# Nanobody variants against bacterial deoxycytidylate deaminase

Target, bacterial deoxycytidylate deaminase: MSDKWHDRFLRLAHEVASWSKDRSTQVGAVLIRDDRTPITFAYNGFPRNIDDMVEERHERPTKYQWTSHAEENAICNAARMGASTHGSTLYVTHYPCCGCARKIIQAGISRVVVDGATMDGPFMERWEADIKTSDTMFEEAGVSVVVATHAKTD

Starting nanobody, numbered sequentially along the chain: EVQLVESGGGVVQPGRSLRLSCAASGFDIRLFSMHWVRQAPGKGLEWIGNIGLFGMTHYNPSLKSLVTISRDDSTNTLYLQMNSLRAEDTAIYYCARAEIQTVIGPEALGELDYWGKGTLVTVSS

Backbone model:
Amino acid sequence: MSDKWHDRFLRLAHEVASWSKDRSTQVGAVLIRDDRTPITFAYNGFPRNIDDMVEERHERPTKYQWTSHAEENAICNAARMGASTHGSTLYVTHYPCCGCARKIIQAGISRVVVDGATMDGPFMERWEADIKTSDTMFEEAGVSVVVATHAKTD
Amino acid sequence: EVQLVESGGGVVQPGRSLRLSCAASGFDIRLFSMHWVRQAPGKGLEWIGNIGLFGMTHYNPSLKSLVTISRDDSTNTLYLQMNSLRAEDTAIYYCARAEIQTVIGPEALGELDYWGKGTLVTVSS
């Protein structure tokens, strides 16, 4: 019962993720109020009007300088619209990196819901140290983190 | 169906060690925060510790040097290793699950959605 809304909003986050041009990991984020009213959504990519057709900008390590994460894009979208993120829930396809964890905390987001299906071996190997730092920050800041699963239900 | 079944309790002499197991079914323990909690006779619930994402553990500061929480992802089993057991460690020991990864300490007791039936550990000469 309680996880049907997690499924719904994570499916939406995955649809948004599919719009990303990132060649490695497509990430989608959906910001939802505590009453389930949608605030905004975003995916990872270059900032608005930055030329993402330039091949060199997609190559490691340079791509990390150009790419804006889905989480921070969602927070910035809310800021552009003048919509408060305080007390909101962030549904995101992948566990936030430490840079995004700081922004999530400072934006007053109270809960993060991550799709457990994306926490596979390659992702975990690549980002484990970063995510451990994120988890510690969320713990200290009192941000609730849920890794959503598709476990069998009765 | 979500189930948690503790085992390994019994009577043990002071100073000895004991390892408790908690067999989980109906969910993947990697993706939840798994907790150990105990209740001594006539006392309230005492949070022992948890293990969460990437095997990250937190412990009740008063028990930190005496206990170790671990898990085996391949068997979906949670463990509690207790060392240098004392008479005051006599209690019913429960394993429990939380969806919220980031709640620890006594506050976690309110976030535990499924509990095992418990296993009795008696520390006696």

All structures and binding effects described here are computed predictions, not measurements.

## I100D

Binder Ile100, in CDR3, rests against target Ser144. The I100D variant ranks lower and is set aside. It yields no reliable binding pose, so a penalty for placing charge at this contact is only an inference.

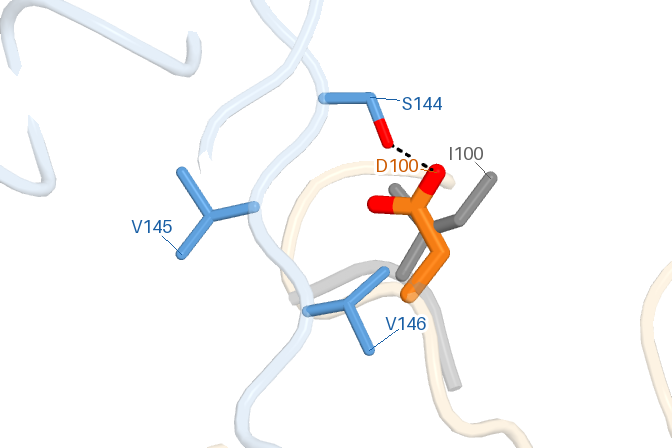
I100D near target Ser144, Val145 and Val146, with the old side chain gray, the new one orange and target residues blue. Here and below, any dashes link polar atoms that lie close in one sampled model; the text follows the consensus of the predictions, so the two can differ.

## L31G and T102D

Binder Leu31, in CDR1, touches target Val147 and Thr149. Thr102, in CDR3, contacts target Phe138, Glu139 and Val145 and hydrogen-bonds to the backbone of Val143 and Val145. This variant is expected to be a far weaker binder. Its placement is uncertain: glycine may forfeit hydrophobic contact, and aspartate may repel target Glu139.

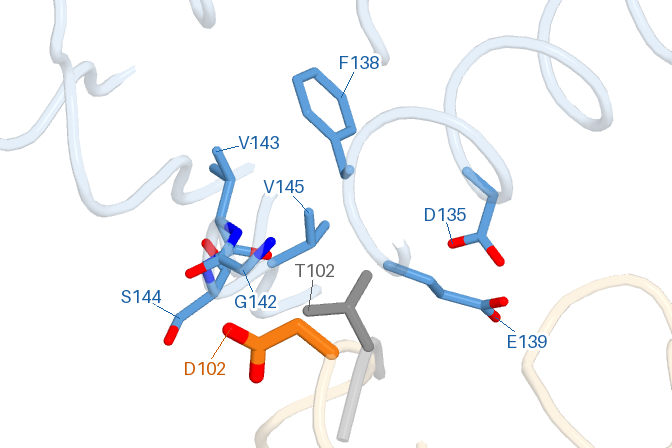
T102D overlaid on the parent pose, near target Phe138, Glu139 and Val145.

## I100Y

Tyrosine replaces the binder isoleucine beside target Ser144. The variant ranks far lower. No dependable pose emerges, but the ring may be too bulky for this site.

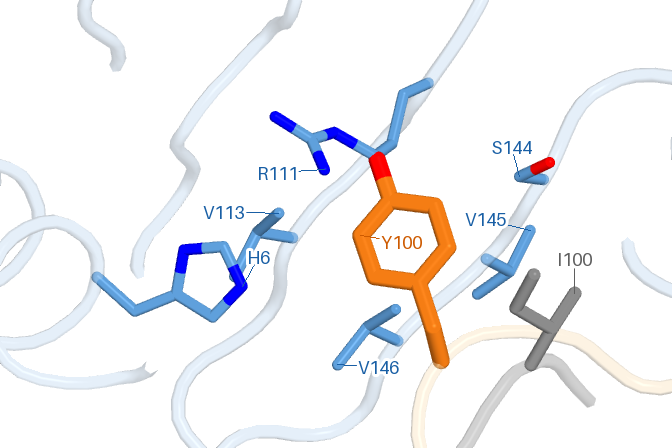
I100Y overlaid on the parent pose, near target His6, Arg111 and Ser144.

## G26L

Binder Gly26, in CDR1, has no persistent target contact. G26L ranks about level with the parent sequence and is not kept. Leucine also makes no lasting contact, probably because it lies outside the interface.

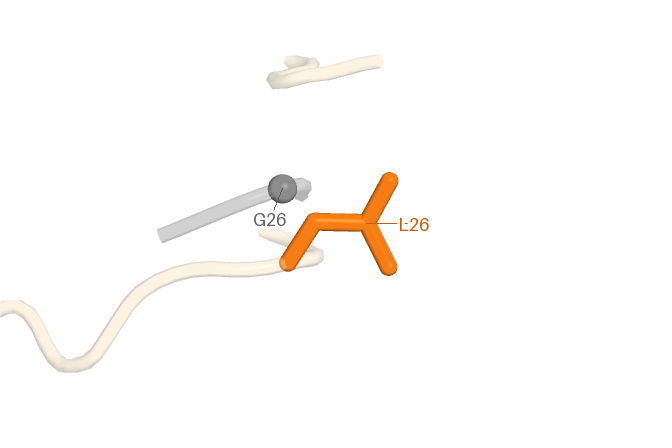
G26L, with no target residue close enough to draw.

## M56Y, E99N and Q101W

Binder Met56, in CDR2, lies against target Lys132 and Asp135. In CDR3, Glu99 grazes target Val145 through Val147, while Gln101 touches Val145 and shares a backbone hydrogen bond with it. A far weaker binder is expected from these changes. The variant cannot be placed reliably; tryptophan might disturb the backbone pairing, but no change is isolated.

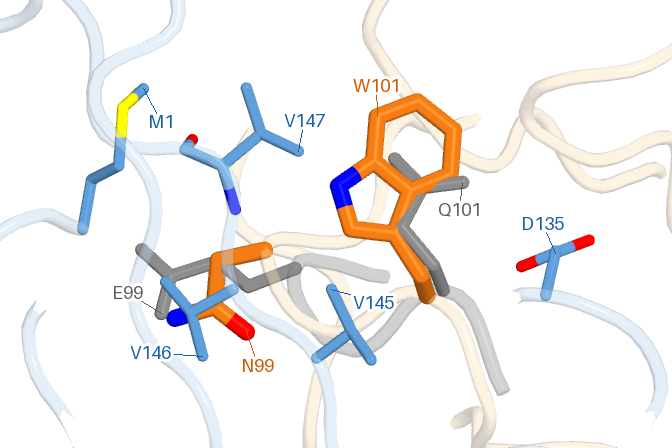
Q101W and E99N near target Val145, Val146 and Val147.

## D28P and M56R

Binder Asp28, in CDR1, lacks a steady partner, and Met56 touches target Lys132 and Asp135. The variant ranks higher and becomes the parent sequence.

Arg56 forms salt bridges with target Asp135 and Glu139 and hydrogen-bonds to the Asp135 backbone, suggesting that positive charge suits this acidic helix. Pro28 makes no steady contact, but binder Arg30 now bonds to target Asp120 and the Met119 backbone, and Leu31 reaches target Gly116. Proline may stiffen CDR1, so either change could contribute.

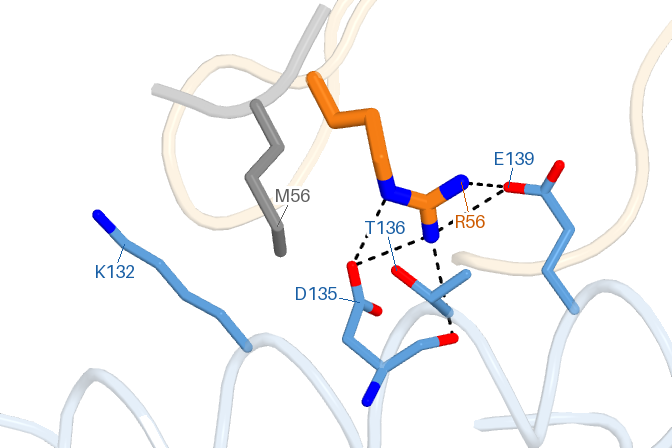
M56R near target Lys132, Asp135, Thr136 and Glu139.

## R56G, E99L and I100V

Binder Arg56 bridges target Asp135 and Glu139, Glu99 sits near the like-charged target Asp3, and Ile100 touches target Ser144. Together, the changes rank far lower. Val100 keeps its contact and Leu99 brushes target Val146, but Gly56 has no steady partner and binder Arg30 loses its backbone bond. The missing salt bridges are a plausible, unisolated cause.

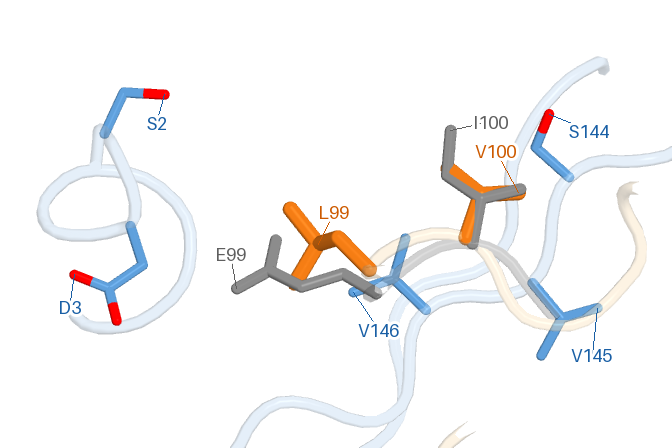
I100V and E99L near target Asp3, Ser144 and Val146.

## R30Y, R56P and T102E

All three binder residues make polar contacts: Arg30 with target Met119 and Asp120, Arg56 with the acidic helix, and Thr102 with the target backbone at Val143 and Val145. The variant is expected to be a much weaker binder. It has no trustworthy pose, perhaps because removing two positive charges and adding a negative one suits this acidic surface poorly.

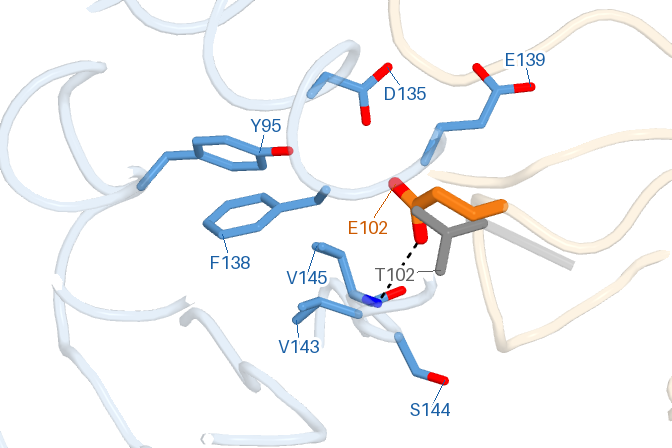
T102E near target Asp135, Phe138, Glu139 and Val145.

## L31V

In the parent sequence, binder Leu31 touches target Gly116, Met119 and Val147. Shortening it to valine lowers the ranking. Val31 retains the latter two contacts but loses Gly116, suggesting that leucine's reach matters.

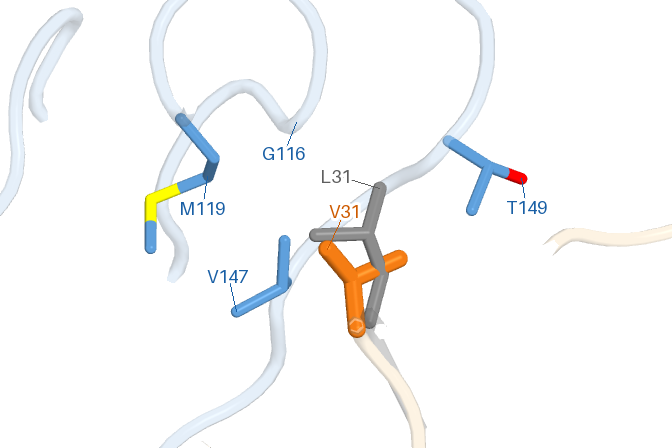
L31V near target Gly116, Met119 and Val147.

## L31Y

Tyrosine replaces the same leucine, beside target Gly116, Met119 and Val147. The result is expected to be a weaker binder. Tyr31 contacts target Met119, Val147 and Thr149 and hydrogen-bonds to Asp120 and the Gly116 backbone, but binder Arg30 loses its bond to Met119. The new bonds may not repay the cost of accommodating the ring.

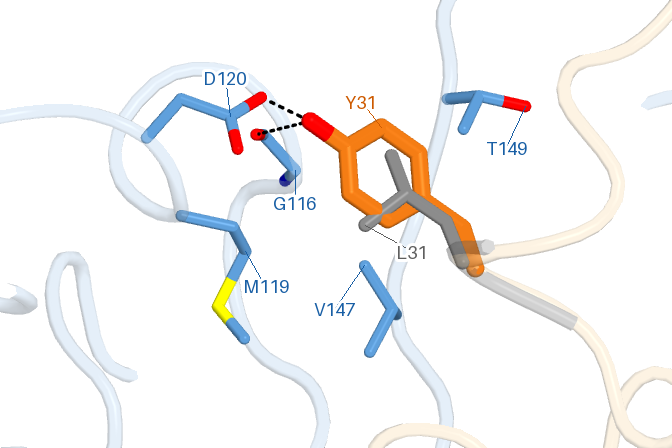
L31Y near target Gly116, Met119, Asp120 and Val147.

## G52R, E99F and T102H

Binder Gly52, in CDR2, has no steady contact, Glu99 lies near target Asp3, and Thr102 sits against target Phe138, Glu139 and Val145. This variant ranks higher, and all three changes carry forward.

Arg52 forms salt bridges with target Asp135 and Glu139, while binder Arg56 trades Glu139 for hydrogen bonds to target Thr136 and the Lys132 backbone. Phe99 touches target His6 and Val146. His102 keeps threonine's packing but, of its backbone bonds, only that to target Val143. Binder Leu53 and Ile100 lose contact with target Val147 and Ser144, respectively. A second arginine at the acidic helix could explain the gain, though this variant alone cannot show it.

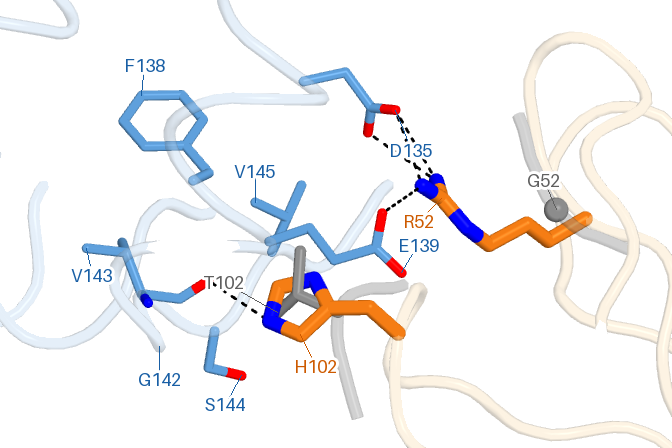
T102H and G52R near target Asp135, Phe138, Glu139 and Val145.

## H102T

Binder His102, which contacts target Phe138, Glu139, Val143 and Val145, reverts to threonine. The ranking is essentially unchanged, and histidine stays. Thr102 regains the backbone bond to target Val145 but lacks the Phe138 contact, while binder Ile100 again touches target Ser144. These differences may offset each other.

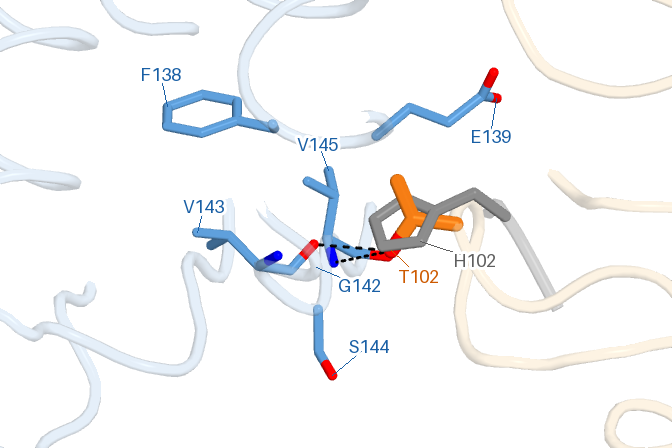
H102T near target Phe138, Glu139, Val143 and Val145.

## F99E

Binder Phe99, resting on target His6 and Val146, reverts to glutamate. The variant is expected to be a stronger binder and becomes the parent sequence. Glu99 only skims target Ser2 and Val145 through Val147, so contacts do not explain the gain. Together, the two reversions point to Arg52 as the likely source of the earlier improvement.

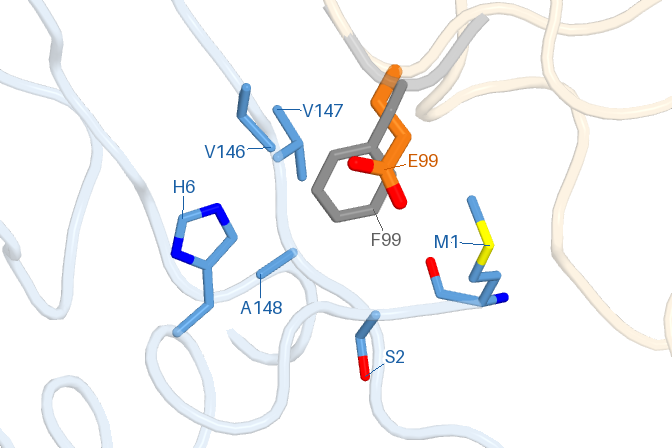
F99E near target Ser2, His6, Val146 and Val147.

## L31I and R52G

Binder Leu31 touches target Gly116, Met119 and Val147, and Arg52 pairs with target Asp135 and Glu139. With both changed, the variant ranks lower. Ile31 keeps leucine's partners, whereas Gly52 loses both salt bridges. Binder Arg56 recovers target Glu139 but gives up its Lys132 bond and Asp135 packing. Losing Arg52 is the likelier cause, although isoleucine may contribute.

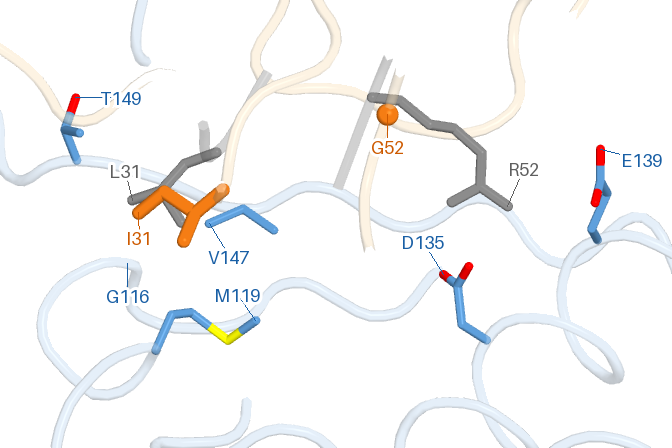
L31I and R52G near target Met119, Asp135, Glu139 and Val147.

## L31W and R97V

Binder Leu31 has the same three partners, while Arg97, in CDR3, has no steady contact. A weaker binder is expected, and neither change is kept. Trp31 touches target Met119, Asp120 and Val147, and Val97 reaches target Met1. As with tyrosine, binder Arg30 loses its bond to target Met119, suggesting that large rings disturb CDR1, though R97V may also matter.

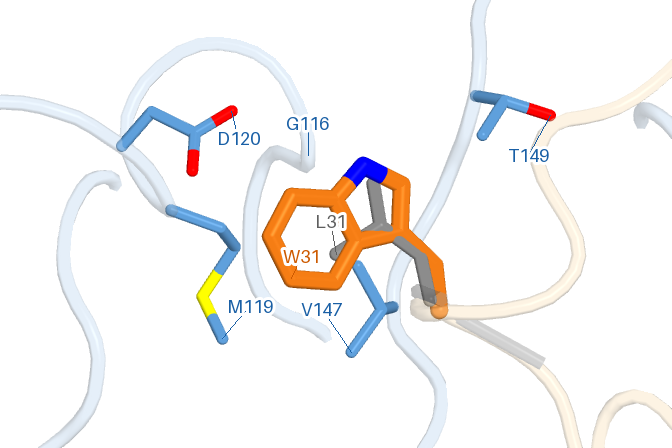
L31W near target Gly116, Met119, Asp120 and Val147.

## Final design and target preferences

The best design is the F99E variant, which differs from the start by D28P, G52R, M56R and T102H. It ranks far higher than the start, and its interface is predicted with confidence.

Final sequence: EVQLVESGGGVVQPGRSLRLSCAASGFPIRLFSMHWVRQAPGKGLEWIGNIRLFGRTHYNPSLKSLVTISRDDSTNTLYLQMNSLRAEDTAIYYCARAEIQHVIGPEALGELDYWGKGTLVTVSS

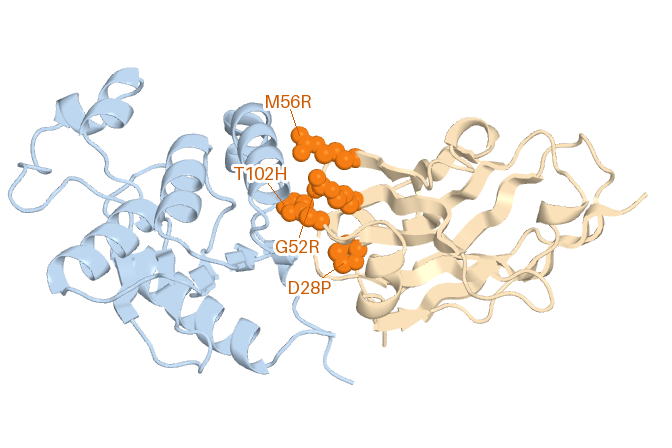
The final complex, with the target pale blue, the binder pale orange and side chains that differ from the start as orange spheres.

The predictions favor arginines at binder positions 52 and 56, facing the target helix that carries Asp135 and Glu139, and at position 30, beside target Asp120. Leucine is the preferred residue tried at 31, against target Gly116, Met119 and Val147. Binder Leu53 and Phe54, never varied, add hydrophobic contact around target Tyr95, Met124 and Ile131. In CDR3, Gln101 pairs with the target strand at Val145 through its backbone, and histidine or threonine serves at 102.

The predictions disfavor valine or large rings at 31 and aspartate or tyrosine at 100. Combined changes also argue against removing the interface arginines or placing acids at 102. Extra contact alone is not enough: at 99, a lightly touching glutamate outranks a packed phenylalanine.